The target was a putative Se/S carrier protein-like domain-containing protein from Gemmatimonadota, possibly just one domain of it. The site spanned a helix, neighbouring strands and nearby loops, and the binder was an antibody Fv.

Target sequence: MTPVFTFQTTHHALWAEEVAAAHGVPVEVIPAPPAARARCSLALETLPEEVEPLAALLDTEGVPHALFTPVH

Starting design: VH: QVQLQQSGPEVVKPGASVKMSCKASGYTFRAELIHWVRQKPGQGLDWIGYILLDNGITDYDEKFKGKATLTSDTSTSTAYMELSSLRSEDTAVYYCARYGSLSRKGIVVDYWGQGTLVTVSS VL: DIVMTQSPDSLAVSLGERVTMNCKSSQSIEDDVNGESDLAWYQQKPGQSPKLLIYWGSTRASGVPDRFSGSGSGTDFTLTISSVQAEDVAVYYCQQMYNGYTFGGGTKLEIK

Here is the predicted structure of the unmutated complex.
């Protein structure tokens, strides 16, 4: 399963989406998986090959986030 | 010039449902949350929930689950709220609002609709 | 759920007086990364929609007069109006955005 990005606030989720867009990283805003137990109900999904680059980019930009791997 | 235009007042009987609208106009480039807030006569503000206008993702305060249903029509940039099983204590002004921070933590704006008065007559 | 408690419920002051009003959260609402609080203050004048005054605990929104200031951290927050003007007659609400979007009960400001 491809990990998704989860957040503590909607501010952080939308900030991450903006950073991804500004750097040409394709993302989709999705409902946060309930199993992730994130405070924010929004998550970001991207292509499997973009997960590590996006995580590094968010770390560089100072955007708080976590990765959650759904199990279904 | 982002604006939120809400539908007009409603007078309904107990047990009825009502669906109100909130049309966003102006520049909307990124994902936007439309929040809904209730204000009963002479009382404070209660957060109901939000909807992400682009794809319809919702979140609700627990006390409004089953009472309020949020939907959207992205082709018209319109959010809707339906209130079901109305009772006299649901008489209130219902606001839509959007929080417009889409970038680094230095930029936040808010926009509020003018409110929709719902009166539930006994 | 995070409960927001505002005090006092109402107050009346003379023009030019300094006013403080308080907002307390039932748990800490500090943002883990920045140390800023996920707290906003709104002004609602009679017959109008609410208007954002302060966000992230202490940052003044665009166009808000500098007589309005927010302070506090953790669970205890204060809105201060350094010199009250006639147009400041309103109800003031705090709102947490840390987990959910809960408003306080409001503080009504009047001029005596």
């Amino acid at each position: 399963m491809t990990p998704v990005f989860t957040f503590q606030t909607t501010h952080h989720a939308l900030w991450a989406e903006e950073v991804a867009a500004a750097h040409g990283v394709p993302v989709e805003v999705i409902p946060a998986p309930p199993a992730a137990r994130a405070r924010c109900s929004l998550a970001l999904e991207t292509l499997p090959e973009e997960v590590e680059p996006l995580a590094a980019l968010l770390d560089t930009e100072g955007v708080p986030h976590a990765l959650f791997t759904p199990v279904h | 010039q982002v604006q939120l235009q809400q539908s007009g007042p409603e007078v309904v009987k107990p047990g009825a449902s009502v669906k109100m609208s909130c049309k966003a106009s102006g520049y909307t480039f990124r994902a936007e949350l439309i929040h809904w807030v209730r204000q009963k006569p002479g009382q404070g503000l209660d957060w109901i929930g939000y909807i992400l206008l682009d794809n319809g993702i919702t979140d609700y305060d627990e006390k409004f689950k089953g009472k309020a249903t949020l939907t959207s029509d992205t082709s018209t940039s319109t959010a809707y709220m339906e209130l079901s099983s109305l009772r006299s204590e649901d008489t209130a002004v219902y606001y839509c609002a959007r929080y417009g921070s889409l970038s680094r933590k230095g930029i936040v704006v808010d926009y509020w609709g003018q409110g929709t008065l719902v009166t539930v007559s006994s | 759920d995070i409960v927001m408690t505002q005090s006092p419920d109402s107050l009346a002051v003379s023009l030019g007086e300094r006013v403080t009003m308080n907002c307390k959260s039932s748990q800490s609402i500090e943002d883990d990364v920045n140390g800023e609080s996920d707290l906003a203050w709104y002004q609602q004048k009679p017959g109008q929609s609410p208007k954002l005054l302060i966000y992230w605990g202490s940052t003044r929104a665009s166009g808000v007069p500098d007589r309005f200031s927010g302070s506090g951290s953790g669970t205890d927050f204060t809105l201060t109006i350094s010199s009250v003007q006639a147009e400041d007659v309103a109800v003031y609400y705090c709102q947490q955005m840390y987990n959910g979007y809960t408003f306080g009960g409001g503080t009504k400001l009047e001029i005596k």

All structures and binding outcomes here were computed, with nothing measured in the lab. Numbering runs sequentially along each chain, not by an antibody scheme. Binder residues are labelled heavy or light, and unlabelled ones in contacts belong to the target. Each variant was built on and compared with the reference, the best design so far.

## Variant 1: heavy 102 and 104

Heavy leucine 102 to tyrosine came with heavy arginine 104 to serine. The leucine had grazed the target's Leu14, and the arginine lay against Trp15. Predicted binding was essentially unchanged, so the starting design remained the reference. The tyrosine reached His11 and Trp15, and the serine still touched Trp15, suggesting that arginine was not essential there.

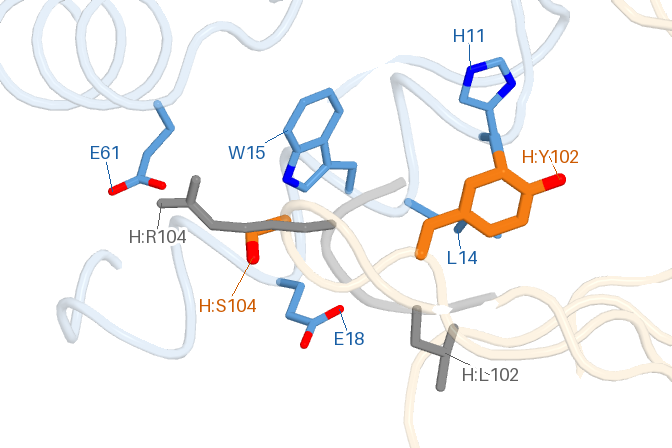
Heavy leucine 102 to tyrosine and arginine 104 to serine near the target's His11 and Trp15, with old side chains gray, new ones orange and target residues blue. The close-ups each come from a single predicted structure, whose polar contacts are dashed; the text goes by what most predictions agree on, which may be fewer bonds.

## Variant 2: heavy 30 and 57

Heavy arginine 30 to histidine altered a residue salt-bridged to Glu17 and Glu18, while heavy isoleucine 57 to methionine altered one nestled against Val29, Ile30, Pro31 and Leu42. The pair was predicted to bind worse. Histidine hydrogen-bonded to Glu17 without the salt bridges, and methionine lost Val29. Either loss could have been responsible.

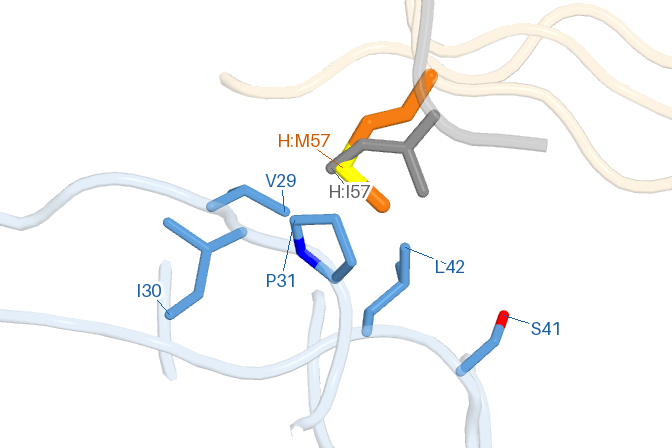
Heavy isoleucine 57 to methionine beside the target's Val29, Ile30, Pro31 and Leu42.

## Variant 3: heavy 105

Heavy lysine 105 to arginine changed a residue with no lasting target contact. The swap was expected neither to help nor to hurt. Arginine kept the positive charge and also found no steady partner.

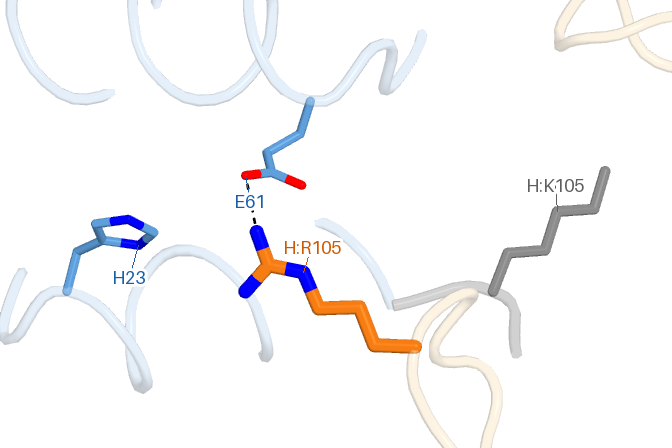
Heavy lysine 105 to arginine near the target's His23 and Glu61, with the old binder laid onto the new pose.

## Variant 4: heavy 50 and 57

Heavy tyrosine 50 to phenylalanine was paired with heavy isoleucine 57 to alanine. The tyrosine had touched Thr10 and hydrogen-bonded to Ser41, and the isoleucine had covered the hydrophobic patch around Ile30. Predicted binding was weaker. Phenylalanine touched Thr10 and Leu42 but lacked the hydroxyl for Ser41, while alanine only brushed Leu42. Both losses plausibly mattered.

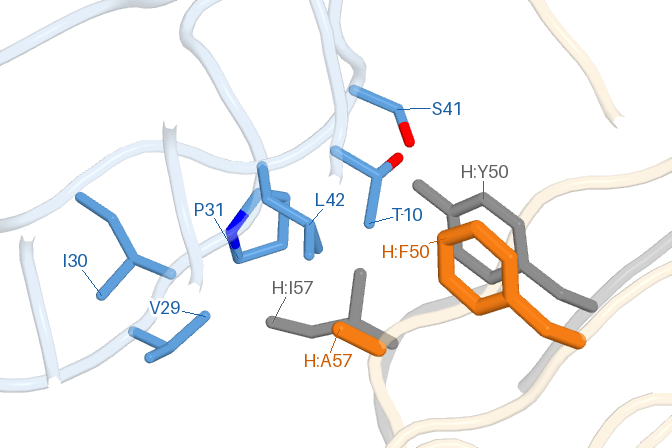
Heavy tyrosine 50 to phenylalanine and isoleucine 57 to alanine near the target's Thr10, Ile30, Ser41 and Leu42.

## Variant 5: heavy 33

Heavy leucine 33 to glutamine replaced a side chain resting on Thr10 and Leu14. This was predicted to impair binding severely. The complex could not be modelled with confidence, perhaps because a polar amide suited that greasy spot poorly.

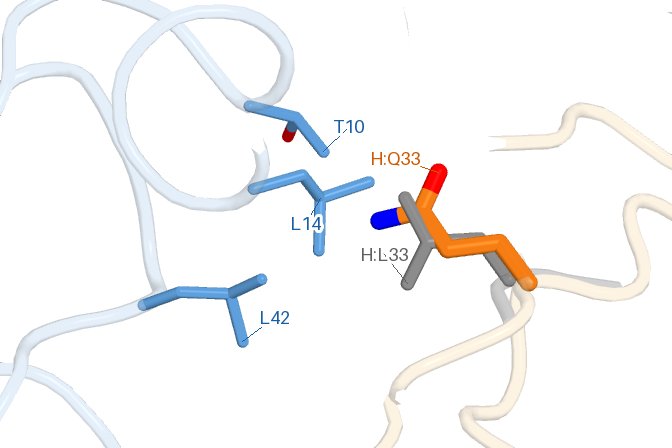
Heavy leucine 33 to glutamine near the target's Thr10, Leu14 and Leu42.

## Variant 6: heavy 104 and light 31

Heavy arginine 104 to leucine accompanied light aspartate 31 to histidine. The arginine had touched Trp15, and the aspartate had hydrogen-bonded to His12. Together they were expected to hurt. Leucine kept Trp15, while histidine leaned on His12 and bonded to Gln8 instead. Light Tyr98 also lost its backbone bond to Arg39, so the cause was hard to place.

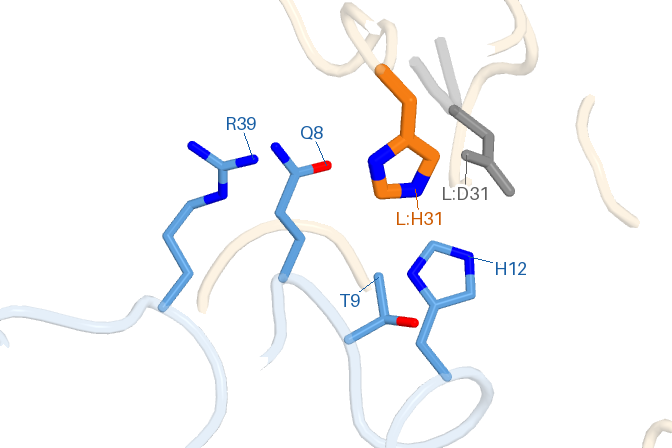
Light aspartate 31 to histidine beside the target's Gln8 and His12.

## Variant 7: heavy 33

Heavy leucine 33 to valine shortened the side chain that met Thr10 and Leu14. The variant was predicted to bind worse. Valine held Leu14 but lost Thr10, and new contacts from heavy Tyr50 and heavy Leu102 did not compensate. Apparently size mattered here alongside hydrophobicity.

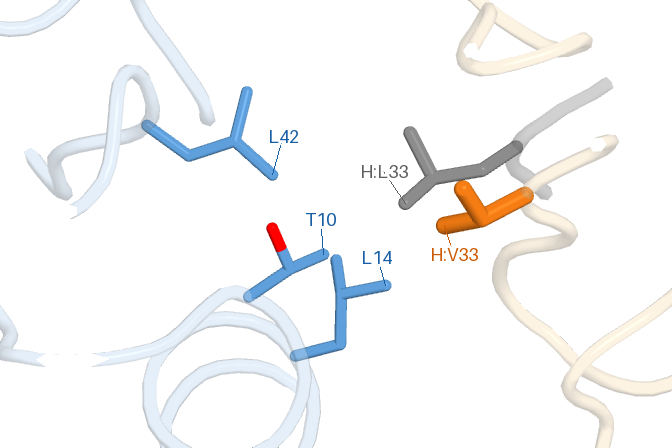
Heavy leucine 33 to valine near the target's Thr10 and Leu14.

## Variant 8: heavy 57 and light 33

Heavy isoleucine 57 to valine, on the Ile30 patch, was combined with light valine 33 to tyrosine, against Pro64. Predicted binding held about level. The new valine kept Ile30 and Pro31 while giving up Val29 and Leu42, and the tyrosine stayed on Pro64. A smaller branched residue seemed tolerable on the patch, at least in this pairing.

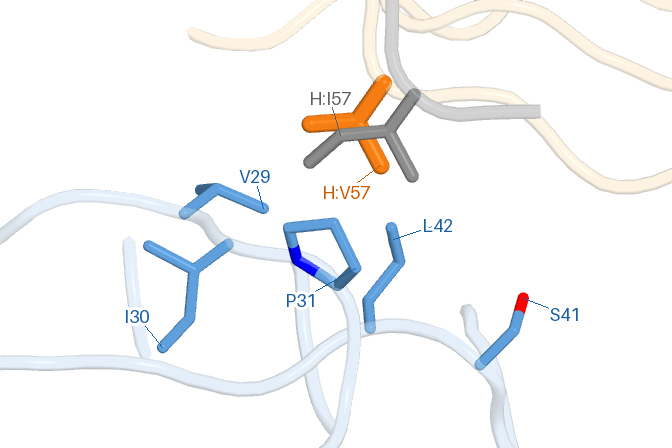
Heavy isoleucine 57 to valine beside the target's Val29, Ile30, Pro31 and Leu42.

## Variant 9: heavy 54 and light 98

Heavy aspartate 54 to tyrosine came with light tyrosine 98 to phenylalanine. The aspartate had no steady partner, while light Tyr98 lay against Arg39 and bonded to it through its own backbone. The pair was predicted to improve binding and became the reference.

Heavy Tyr54 packed against Glu28 and Val29, hydrogen-bonding to Glu28 and the Val29 backbone. Heavy Arg30 gained a salt bridge to Glu28 and a bond to the Val27 backbone. Light Phe98 kept its predecessor's contacts. Replacing an acid near Glu28 with a ring that could donate a hydrogen bond was the likelier source of the gain, though neither swap was tested alone.

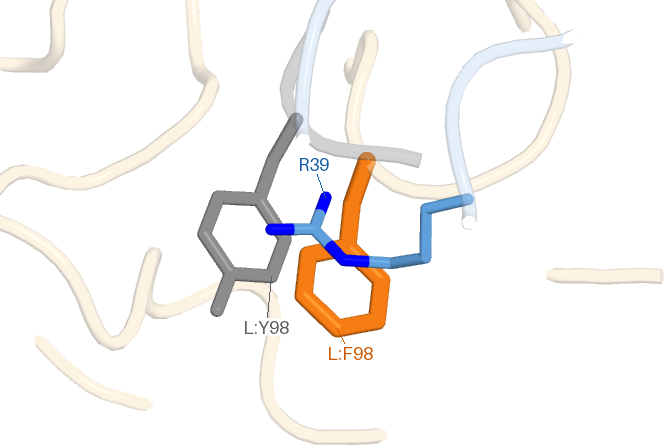
Light tyrosine 98 to phenylalanine beside the target's Arg39.

## Variant 10: light 38

Light aspartate 38 to phenylalanine changed a residue that had only skimmed Thr9 and Arg39. Predicted binding was stronger, and the swap was carried forward. The ring settled against Thr9 and His11, light Phe98 gained Gln8 and Thr9, and light Asp31 packed against His12. The aromatic side chain probably filled space that the short, charged one had left open.

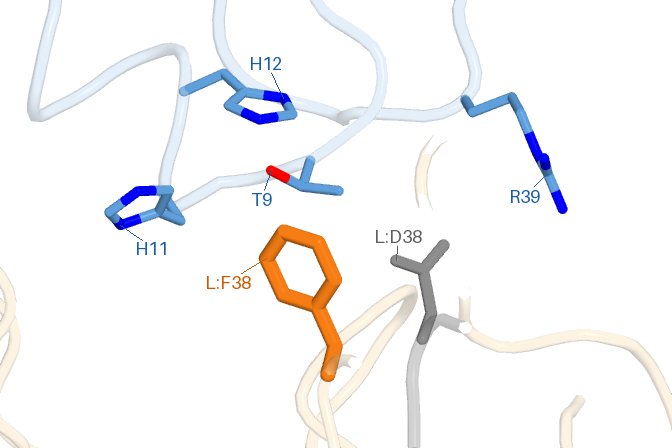
Light aspartate 38 to phenylalanine near the target's Thr9, His11 and Arg39.

## Variant 11: heavy 102 and light 33

Heavy leucine 102 to proline was joined by light valine 33 to tyrosine. In the new reference, the leucine touched Glu18 and the valine Pro64. Predicted binding barely moved, and neither swap was kept. Proline met His11 instead, and tyrosine added Gln8 and His12, so extra contact did not guarantee a benefit.

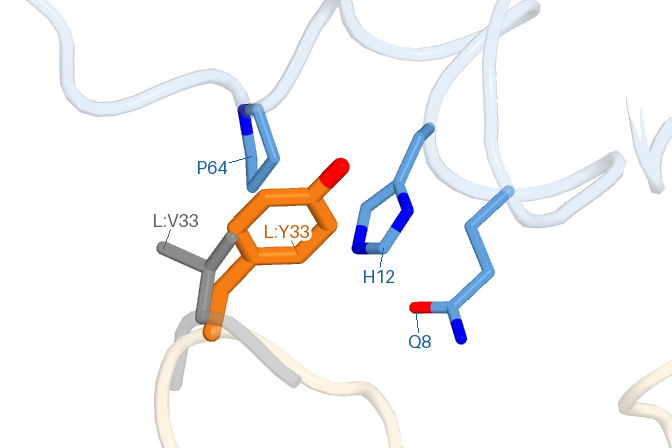
Light valine 33 to tyrosine beside the target's Gln8, His12 and Pro64.

## Variant 12: heavy 104 and light 56

Heavy arginine 104 to isoleucine and light tryptophan 56 to tyrosine changed residues lying on Trp15 and His11, respectively. The combination was expected to hurt. Isoleucine shifted to Glu18, and tyrosine scarcely reached His11. Reduced cover of either target ring could have explained it.

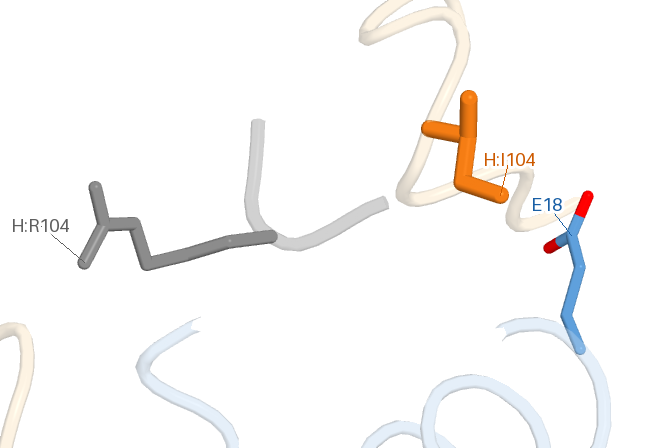
Heavy arginine 104 to isoleucine near the target's Glu18, with the old binder laid onto the new pose.

## Variant 13: heavy 54 and light 38

Heavy tyrosine 54 to aspartate was paired with light phenylalanine 38 to proline. The tyrosine had engaged Glu28 and Val29, the phenylalanine Thr9 and His11. Predicted binding was far weaker. Neither replacement held a steady contact, and heavy Arg30 lost Val27 and Glu28. This fitted the idea that both rings were anchors, without separating their contributions.

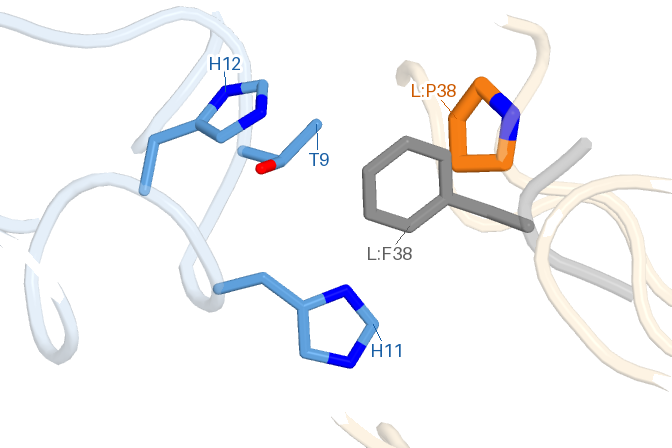
Light phenylalanine 38 to proline near the target's Thr9, His11 and His12.

## Variant 14: heavy 33

Heavy leucine 33 to arginine put a charge where the leucine had rested on Leu14. It was predicted to bind much worse. As with glutamine, no reliable pose emerged, suggesting again that this spot needed a nonpolar side chain.

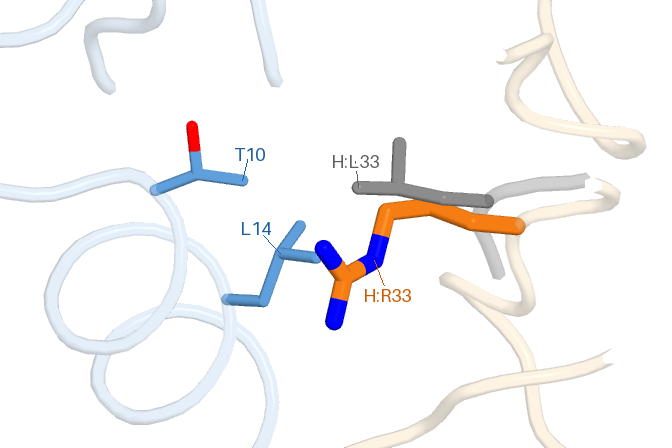
Heavy leucine 33 to arginine near the target's Thr10 and Leu14.

## Variant 15: heavy 52 and 102

Heavy leucine 52 to valine came with heavy leucine 102 to tryptophan, where the leucines had touched Val29 and Glu18, respectively. The pair was predicted to impair binding. Valine traded Val29 for Leu42, and tryptophan found no stable partner. Light-chain contacts with Gln8 and His12 also slipped, hinting at a wider shift in fit.

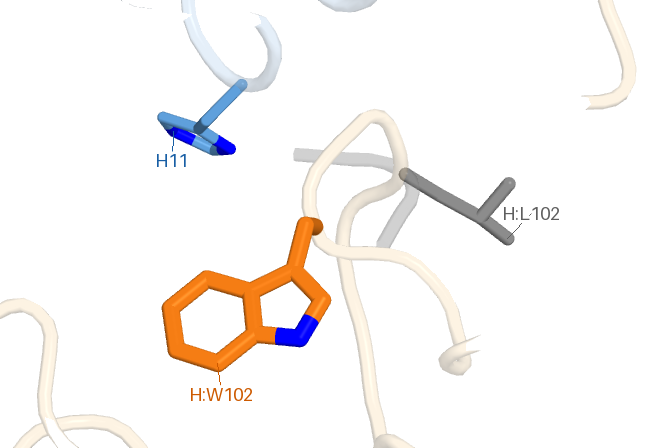
Heavy leucine 102 to tryptophan near the target's His11, with the old binder laid onto the new pose.

## Variant 16: heavy 31 and 103

Heavy alanine 31 to histidine accompanied heavy serine 103 to leucine. The alanine had sat against Glu17, and the serine's backbone had hydrogen-bonded to His11. These swaps were expected to hurt badly. Histidine only grazed the helix, leucine touched Glu18 without the His11 bond, and heavy Arg30 lost Val27 and Glu28. The bulkier side chains may have crowded a close fit.

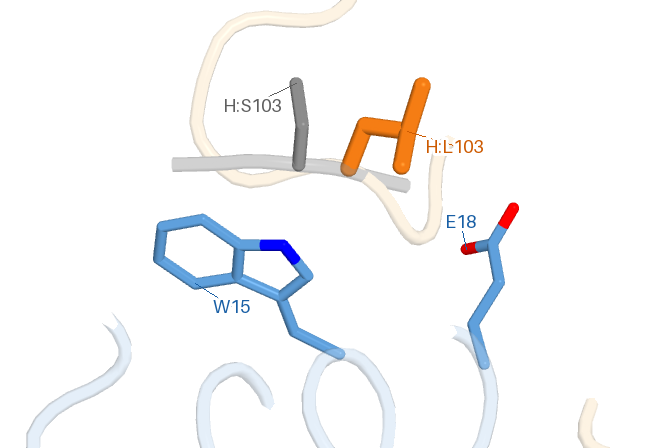
Heavy serine 103 to leucine near the target's Trp15 and Glu18.

## Variant 17: light 33

Light valine 33 to tyrosine, at the Pro64 contact, was now tried alone. Predicted binding stayed about the same. The ring again added Gln8 and His12, and the contacts did not explain why this brought no gain.

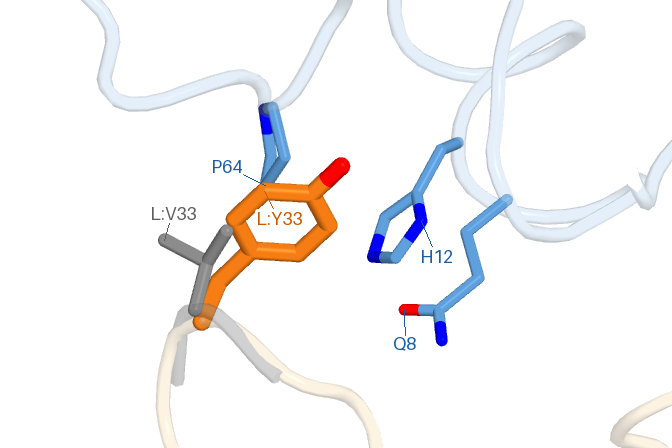
Light valine 33 to tyrosine among the target's Gln8, His12 and Pro64.

## Variant 18: heavy 101

Heavy serine 101 to arginine changed a residue in faint contact with His11. It made little difference to predicted binding and was not kept. Arginine formed no lasting target contact, so it probably had little to offer there.

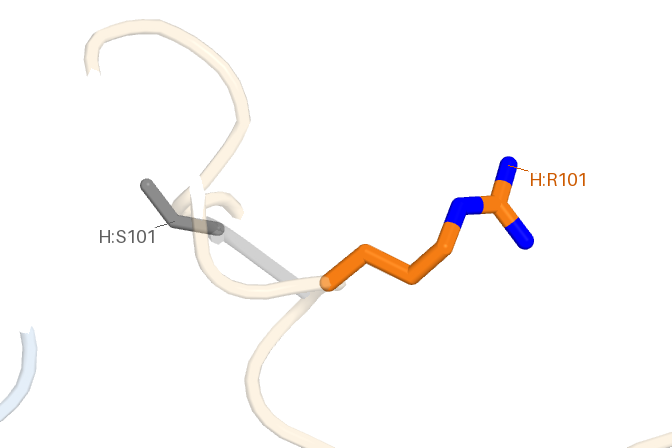
Heavy serine 101 to arginine, with the old binder laid onto the new pose and no target residue close enough to draw.

## What this target wants

The best design was variant 10, carrying heavy aspartate 54 to tyrosine, light tyrosine 98 to phenylalanine and light aspartate 38 to phenylalanine. It was predicted to bind far better than the start, with a confidently modelled interface.

Final design: VH: QVQLQQSGPEVVKPGASVKMSCKASGYTFRAELIHWVRQKPGQGLDWIGYILLYNGITDYDEKFKGKATLTSDTSTSTAYMELSSLRSEDTAVYYCARYGSLSRKGIVVDYWGQGTLVTVSS VL: DIVMTQSPDSLAVSLGERVTMNCKSSQSIEDDVNGESFLAWYQQKPGQSPKLLIYWGSTRASGVPDRFSGSGSGTDFTLTISSVQAEDVAVYYCQQMFNGYTFGGGTKLEIK

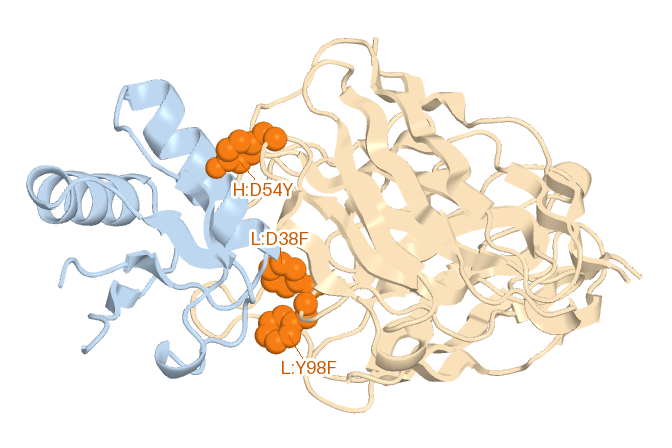
The final complex, with the target pale blue, the binder pale orange and side chains that differ from the start as orange spheres.

The predictions favored an aromatic ring at light 38 against the target's Thr9 and His11, and leucine at heavy 33 against Leu14. Both were supported by single swaps.

Paired swaps suggested the rest. Along the target's strand, the predictions favored tyrosine at heavy 54 for Glu28 and Val29, with branched hydrophobic residues at heavy 52 and 57. They also favored a positive charge at heavy 30 for Glu17 and Glu28, a hydroxyl at heavy 50 for Ser41, and tryptophan at light 56 on His11.

The main things to avoid, by these predictions, were polar or shorter side chains at heavy 33, removing both rings at heavy 54 and light 38, and enlarging heavy 31 and 103 together.